# An antibody Fv against ribosomal protein uL22

The starting design was an antibody Fv directed at the large ribosomal subunit protein uL22 from Alphaproteobacteria. All structures were computed, and every change in binding reflects how a model rated the predicted interface, with nothing measured.

Target sequence: METKTAQAILKSIRVSPRKLDLLAAKIRGMKVDKAIAYLTFSPKRSAKDVKKNLLSAIANAENNHNMDIDRLYVREAFVGPGIKLKRFQARAKGKAGSIHKVFSHLSIKVSEKEV

Starting design: VH: QVQLVQSGAEVKKPGSSVKVSCKASGGTFENFYIGWVRQAPGQGLEWVGSVVSVNGDTNYARKFQGRVTITADKSSNIAYMELTSLRFEDTAVYYCARLNLRPGGDDERPTLFVVDVWGQGTTVTVSS VL: QSALTQPPSASGSPGQSVTISCTGTYNGRRRLRGVSWYQQHAGKVPKLMIFEDSKRPSGVPDRFSGSKSGNTASLTVSGLQAEDEADYYCSSWKLSQLTYVFGGGTKLTVL

This is the structural model for those sequences.
């Protein structure tokens, strides 16, 4: 018997995987209501992206899987590395001379909690 | 103790815009949604939209998308609702509302979404 | 779009109980979320009577009670009094759309 899940993936989030994972870890296991409230008032800039992804997973659960939103919780919140743009800058010696544009992707799965 | 005080009544022509203000006294908008609800004469309550005061995030009812702008200035504790391209059907009393959205401290409790304080209402009349 | 359906009117005699229903119309399979009930006397601002389906704020008489089963919420006014004559609105929060939804309202008449 497979557990119903609904997923949303948001790619190319302009934040390091470590920073994004702090938010992902915090919401992991939360009921979706609590997670949305936490993300709404979070001062962290990437909270908007996490919230957007979670709302997409909730909408998928509601519309495509006919799940009971009142019983949804964040089953998985997985952060993976995305594209890392690296190029050399300036002739001047000193720092690495690189401009790093670090991206992450976030996978959120929601499931109904069992009674 | 918390009161929401709104700006005064407005009479507007069709096609113009109106901006209603809402100031919290004896309290704050911090960590609340500030919402707007309207009520046409003899009609029920209708949700217009909201803003999160700490970051300015908005959500508008589909009916008003493209015509409404809701903002908050958390330093002054004032929220605003601007409605453009006014029509006769926009004649209504407009209420601001502070919505209590509690982040759950206890995982077993659902998040509350209730209006805990209402403004006194601002009558907007659209007439030629 | 889903809507909350209320009867347009309800009535009762003093001392009786009256129940006002609030039904979500979205597929009939969705459960109402965090139902609140508001009382509005003519010319006044709404007042919160019930929140979280069945909880009463301080200062609301215990003859006002709320319940929810599946997709239907109910407000019961027992021991009906003349001052209970007002419009009553249910509300719910639609999480996936982040929108607050009101029912159409019920005019309660005390006979």
């Amino acid at each position: 018997m497979e557990t119903k899940t609904a997923q949303a993936i948001l790619k190319s989030i302009r934040v390091s995987p470590r920073k994004l994972d702090l938010l992902a870890a915090k919401i992991r296991g939360m009921k979706v209501d609590k997670a949305i409230a936490y993300l709404t008032f979070s001062p962290k800039r990437s909270a908007k992206d996490v919230k957007k992804n979670l709302l997409s997973a909730i909408a998928n659960a509601e519309n495509n899987h006919n799940m009971d939103i009142d019983r949804l919780y964040v089953r998985e919140a997985f952060v993976g590395p995305g594209i890392k743009l690296k190029r050399f800058q300036a002739r001047a010696k000193g720092k690495a001379g690189s401009i790093h544009k670090v991206f992450s992707h976030l996978s959120i799965k929601v499931s109904e909690k069992e009674v | 103790q918390v009161q929401l005080v709104q700006s005064g009544a407005e009479v507007k022509k069709p096609g113009s815009s109106v901006k209603v203000s809402c100031k919290a006294s004896g309290g704050t908008f911090e960590n609340f949604y500030i919402g707007w609800v309207r009520q046409a004469p003899g009609q029920g309550l209708e949700w217009v939209g909201s803003v999160v005061s700490v970051n300015g995030d908005t959500n508008y009812a589909r009916k008003f998308q493209g015509r409404v702008t809701i903002t908050a200035d958390k330093s002054s504790n004032i929220a605003y609702m601007e409605l453009t391209s006014l029509r006769f059907e926009d004649t209504a009393v407009y209420y601001c509302a502070r919505l209590n959205l509690r982040p759950g401290g206890d995982d077993e409790r659902p998040t509350l979404f209730v209006v805990d304080v209402w403004g006194q209402g601002t009558t907007v009349t659209v007439s030629s | 779009q889903s809507a909350l359906t209320q009867p347009p009117s309800a009535s009762g005699s003093p001392g009786q109980s009256v129940t006002i229903s609030c039904t979500g119309t979205y597929n009939g399979r969705r459960r109402l979320r965090g139902v609140s009930w508001y009382q509005q006397h003519a010319g006044k601002v709404p007042k919160l009577m019930i929140f979280e389906d069945s909880k009463r704020p301080s200062g609301v008489p215990d003859r006002f009670s709320g319940s929810k089963s599946g997709n239907t919420a109910s407000l019961t006014v027992s021991g009906l009094q003349a001052e209970d004559e007002a419009d009553y609105y249910c509300s719910s929060w639609k999480l996936s759309q982040l929108t607050y939804v009101f029912g159409g309202g019920t005019k309660l008449t005390v006979l």

Residues are numbered sequentially along each chain, without a standard antibody scheme.

The Fv sat on a largely helical face of the target. Heavy-chain N31, Y33, V52, V54 and L101 gathered around target T40 and F41, while heavy-chain D57 formed a salt bridge with target K48. Light-chain L95 and L98 covered a hydrophobic patch comprising target I36, L55 and I69. Nearby, light-chain R30, R31 and R33 met target D33, E62, N63, D68 and D70. This was the first working design, the running best against which each variant was compared.

## Heavy-chain G104A

Predicted affinity was essentially unchanged by G104A in CDR-H3. Neither glycine nor alanine made lasting contact with the target, and the substitution was not kept.

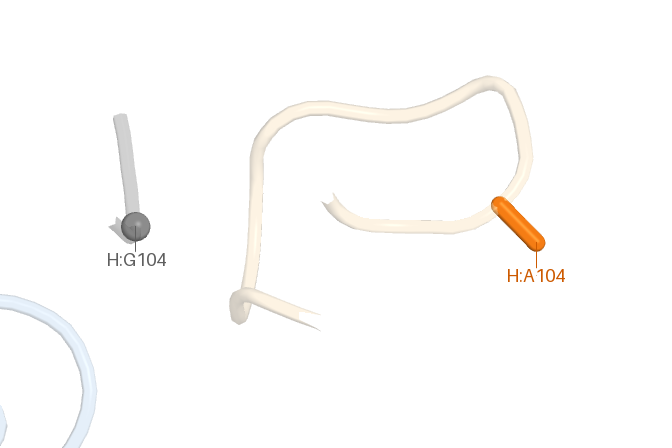
Heavy-chain G104A, with no target residue near enough to draw; close-ups show the old side chain in gray, the new in orange and target residues in blue. Only one of the repeated predictions is pictured each time, with dashes for its possible hydrogen bonds; a bond that most other predictions lack is treated as absent in the text.

## Light-chain Y26F

Y26F in CDR-L1 left the modelled interaction about as strong as before. Neither ring engaged the target consistently, so the hydroxyl apparently mattered little. Tyrosine stayed.

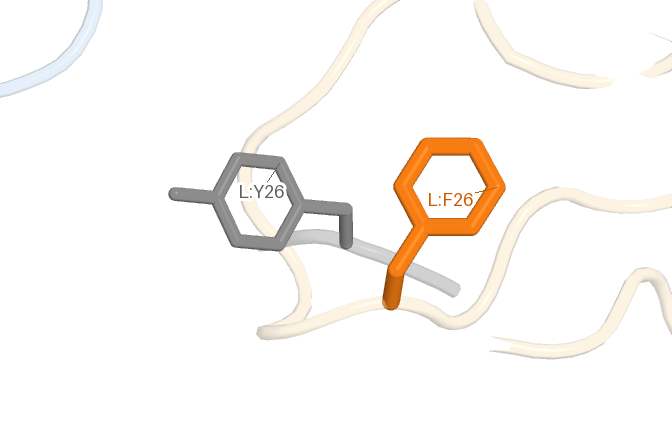
Light-chain Y26F, with the old binder superposed on the new pose and no target residue in range.

## Heavy-chain L101P

With L101P in CDR-H3, predicted affinity increased. Proline rested against target A37 and F41 just as leucine had, but heavy-chain F113 now reached target T40. Some contacts disappeared, including a hydrogen bond from light-chain S96 to target E62. Proline is compact and restricts the backbone, so it may have shaped the loop to admit F113. This became the working design.

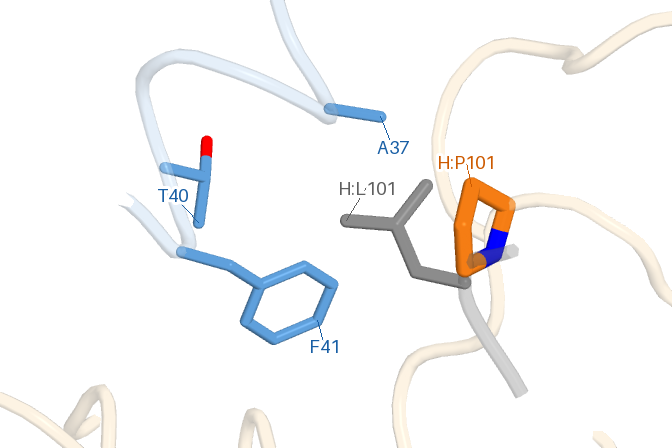
Heavy-chain L101P beside target A37, T40 and F41.

## Heavy-chain D57I

The D57I variant was a poorer predicted binder. Isoleucine still lay against target K48 from CDR-H2, but could not reproduce the aspartate's salt bridge. Charge pairing therefore seemed more valuable here than nonpolar contact, and aspartate was retained.

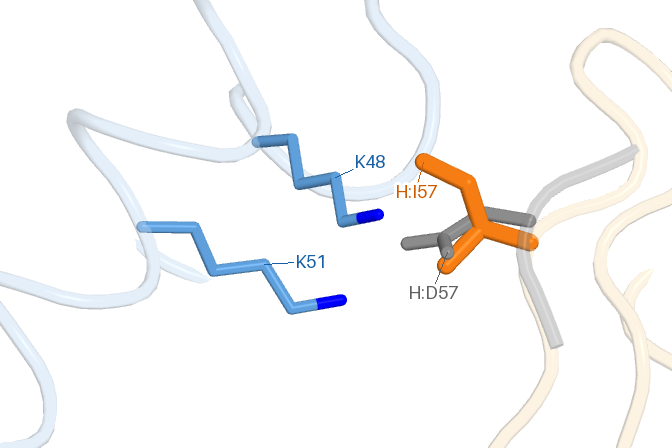
Heavy-chain D57I with target K48 and K51.

## Light-chain R29V

R29V weakened the modelled interaction. In the working design, this CDR-L1 arginine lay along target E62 and N63 and hydrogen-bonded to the N63 backbone. Valine made no persistent contact, probably because it lacked both the reach and a side-chain donor. It was set aside.

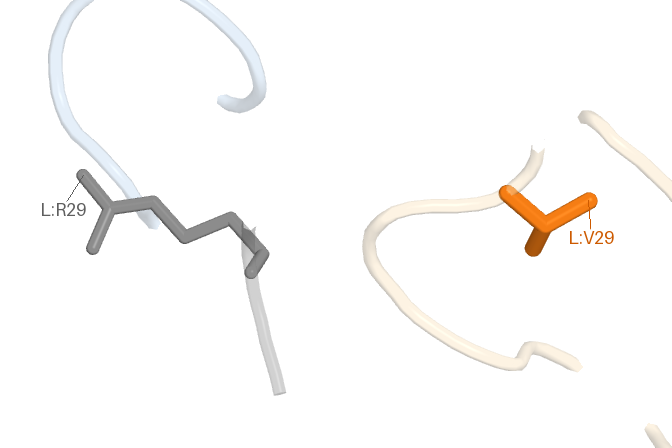
Light-chain R29V, with the old binder superposed on the new pose and no target residue close enough to show.

## Heavy-chain L112Y

Predicted affinity rose with L112Y in CDR-H3. Leucine had leaned on target D33, whereas tyrosine hydrogen-bonded to target D70. The pose shifted too: light-chain L95 gained contact with target D33 and I36, light-chain S96 recovered its bond to target E62, and acidic light-chain E52 and D53 no longer crowded target aspartates. The benefit may have come from this reseating as much as from the new bond. Y112 joined P101 in the working design.

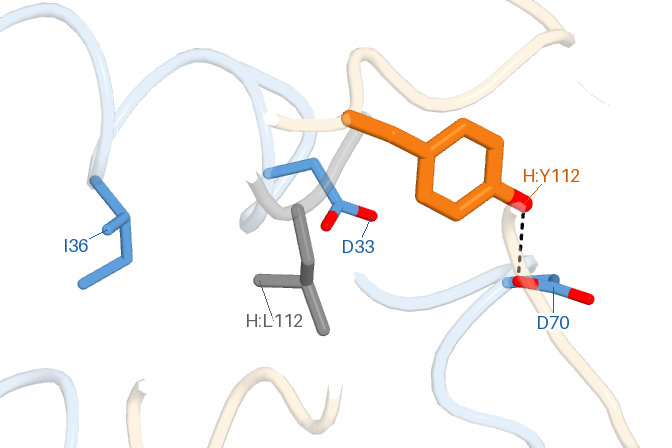
Heavy-chain L112Y among target D33, I36 and D70.

## Heavy-chain G56T

G56T made no appreciable difference to predicted affinity. Glycine and threonine alike only grazed target K48 from CDR-H2, and the working design kept glycine.

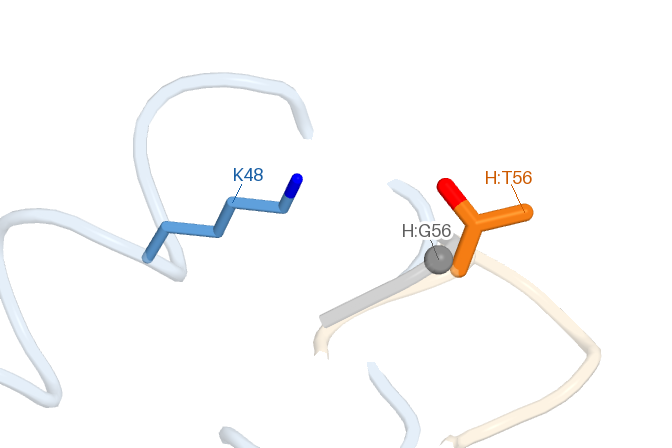
Heavy-chain G56T near target K48.

## Heavy-chain D107S

The D107S variant was about as good a predicted binder as the working design. The CDR-H3 aspartate had no regular partner, while the serine residue made a backbone hydrogen bond to target K31. That extra bond brought no evident gain, and the substitution was dropped.

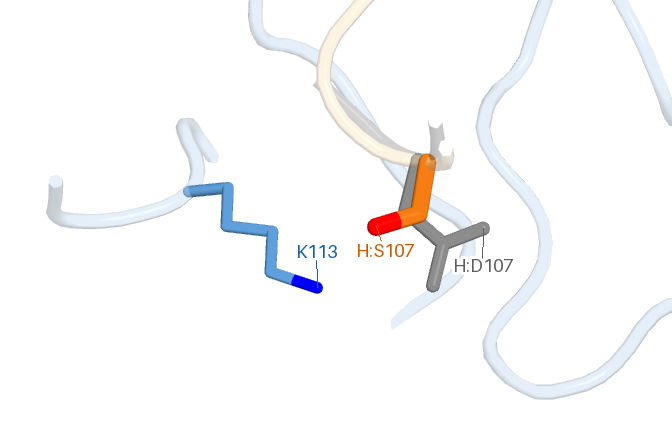
Heavy-chain D107S with target K113.

## Light-chain N27Q

Predicted affinity held level with N27Q in CDR-L1. Asparagine had brushed target N66, and the longer glutamine found no stable contact, suggesting a peripheral position. N27 remained.

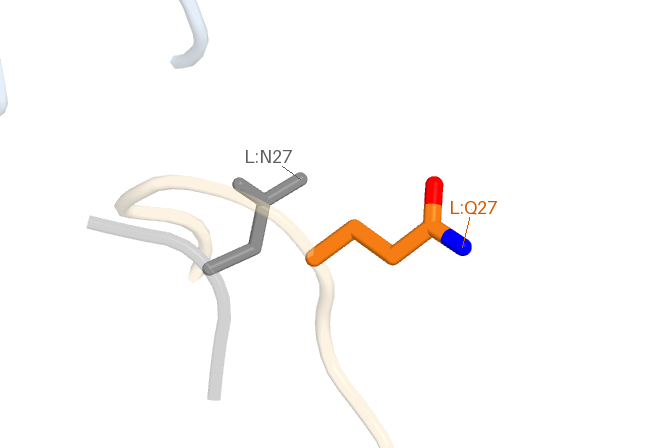
Light-chain N27Q, with the old binder overlaid on the new pose and no target residue within drawing distance.

## Light-chain L95A

L95A was expected to reduce affinity. The CDR-L3 leucine had nestled among target V32, D33, I36 and I58, while alanine only skimmed the area. A methyl group was presumably too small to cover this mostly hydrophobic patch, so leucine stayed.

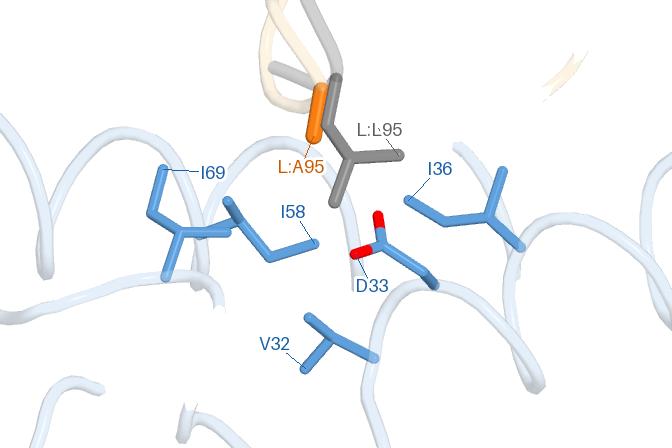
Light-chain L95A facing target V32, D33, I36, I58 and I69.

## Heavy-chain N31K

Predicted affinity fell sharply with N31K in CDR-H1. Both residues made only glancing contact with target F41. Elsewhere, heavy-chain D57 switched its salt bridge from target K51 to K48, and heavy-chain Y33 gained a hydrogen bond to target T40. These changes did not explain so large a loss. Lysine was not adopted.

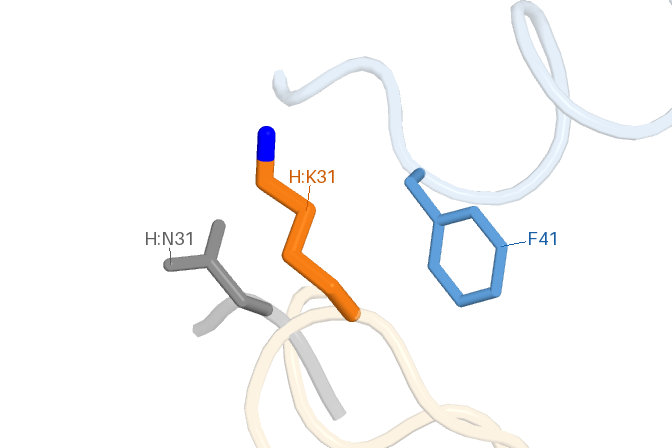
Heavy-chain N31K next to target F41.

## Light-chain R33H

R33H in CDR-L1 gave a better predicted binder. Arginine had formed salt bridges with target D33 and D70 and touched I69. Histidine hydrogen-bonded to the same aspartates and sat against I69 and D70. Heavy-chain Y112 exchanged its bond to target D70 for contact with D33, light-chain R31 bonded to the target N66 backbone, and heavy-chain D57 returned to target K48. A compact polar ring may have fitted better than a long charged chain. H33 was carried forward with P101 and Y112.

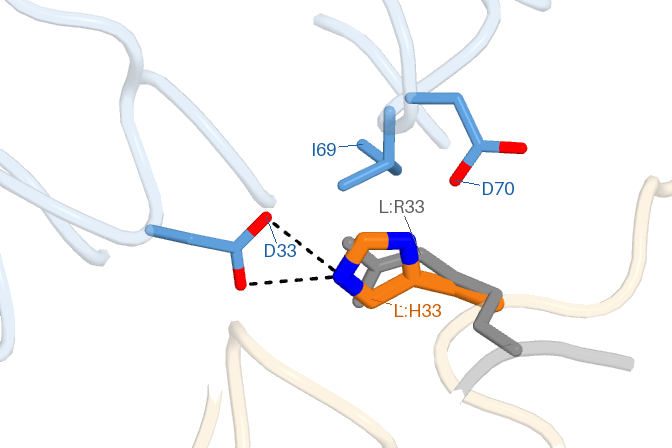
Light-chain R33H with target D33, I69 and D70.

## Light-chain S96N

The modelled interaction became weaker with S96N in CDR-L3. Asparagine preserved serine's hydrogen bond to target E62 and its contact with A59, but lost contact with I58. The smaller serine probably fitted closer to the helix, and it was kept.

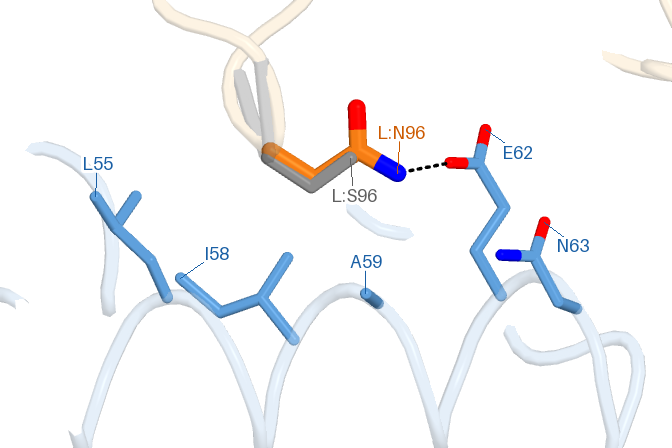
Light-chain S96N alongside target L55, I58, A59, E62 and N63.

## Heavy-chain Y33Q

Y33Q was a much poorer predicted binder. The CDR-H1 tyrosine had pressed against target T40 and F41, which glutamine hardly reached. Heavy-chain F113 also lost target T40, and light-chain H33 lost its bond to target D33. The broad aromatic ring likely supported the wider interface, and it stayed in place.

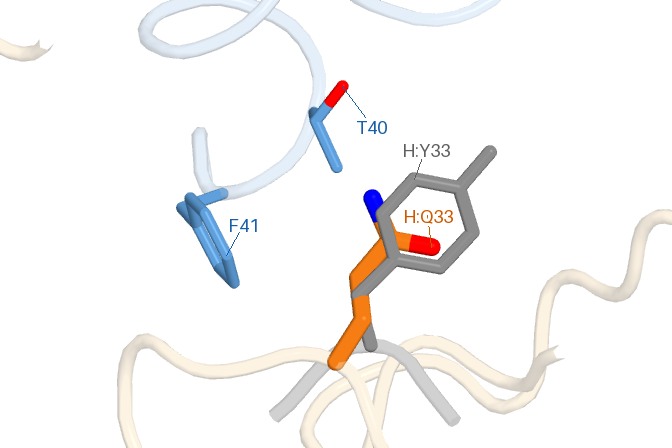
Heavy-chain Y33Q opposite target T40 and F41.

## Heavy-chain P101Y

Predicted affinity was far lower with P101Y. Tyrosine touched target A37 as well as F41, where proline by now touched only F41. However, heavy-chain Y112 lost target D33 and heavy-chain F113 lost target T40. F113 had also lacked that contact with the original leucine, suggesting that bulk at position 101 hindered its neighbours. Proline was retained.

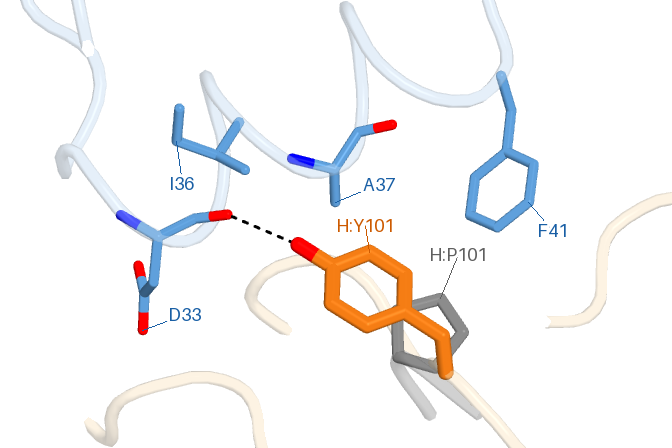
Heavy-chain P101Y with target D33, I36, A37 and F41.

## Light-chain R31I

R31I lowered predicted affinity. The CDR-L1 arginine had hydrogen-bonded to the target N66 backbone and lain against D68, whereas isoleucine held no contact. This polar, acidic loop apparently suited a long hydrogen-bond donor, and arginine remained.

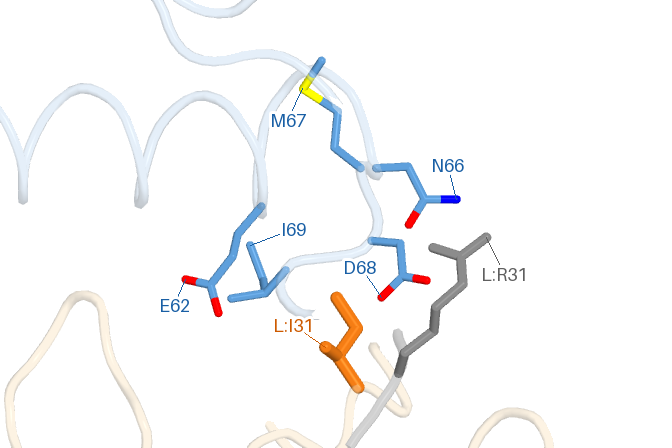
Light-chain R31I near target E62, N66, M67, D68 and I69.

## The final design

The best design combined heavy-chain L101P/L112Y with light-chain R33H. Its predicted affinity was far higher than that of the starting design, and its interface was modelled with confidence.

Final design: VH: QVQLVQSGAEVKKPGSSVKVSCKASGGTFENFYIGWVRQAPGQGLEWVGSVVSVNGDTNYARKFQGRVTITADKSSNIAYMELTSLRFEDTAVYYCARLNPRPGGDDERPTYFVVDVWGQGTTVTVSS VL: QSALTQPPSASGSPGQSVTISCTGTYNGRRRLHGVSWYQQHAGKVPKLMIFEDSKRPSGVPDRFSGSKSGNTASLTVSGLQAEDEADYYCSSWKLSQLTYVFGGGTKLTVL

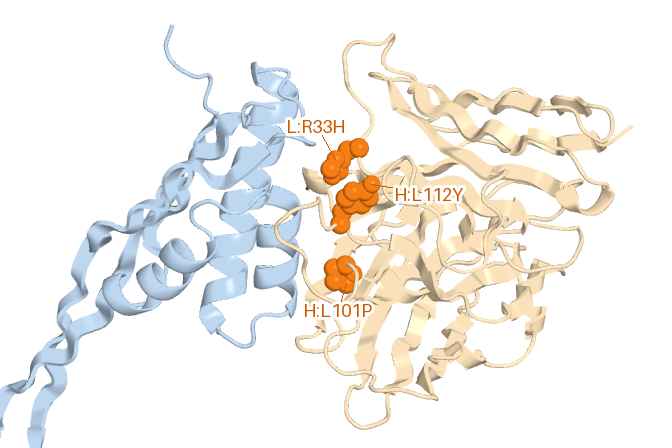
The final complex, with the target in pale blue, the binder in pale orange and side chains differing from the start as orange spheres.

## What this target wants from a binder

Around target A37, T40 and F41, the predictions favored ring-shaped side chains: tyrosine at heavy-chain 33 and a compact proline at 101, with F113 settling alongside. On the hydrophobic patch around target V32, I36 and I58, they favored leucine over alanine at light-chain 95, next to a small serine at 96 that bonded to target E62.

The charged surfaces called for polar partners. Target K48 was best matched by aspartate at heavy-chain 57, and the stretch from target E62 to D68 by arginines at light-chain 29 and 31, although R29 was not among the final contacts. Near target D33 and D70, histidine at light-chain 33 and tyrosine at heavy-chain 112 were preferred, so a salt bridge was not always the best predicted option.

The predictions argued against replacing heavy-chain D57 or light-chain R29 and R31 with branched hydrophobic residues, or enlarging light-chain S96. They most strongly disfavored lysine at heavy-chain 31, glutamine at heavy-chain 33 and tyrosine at heavy-chain 101, all of which faced target F41.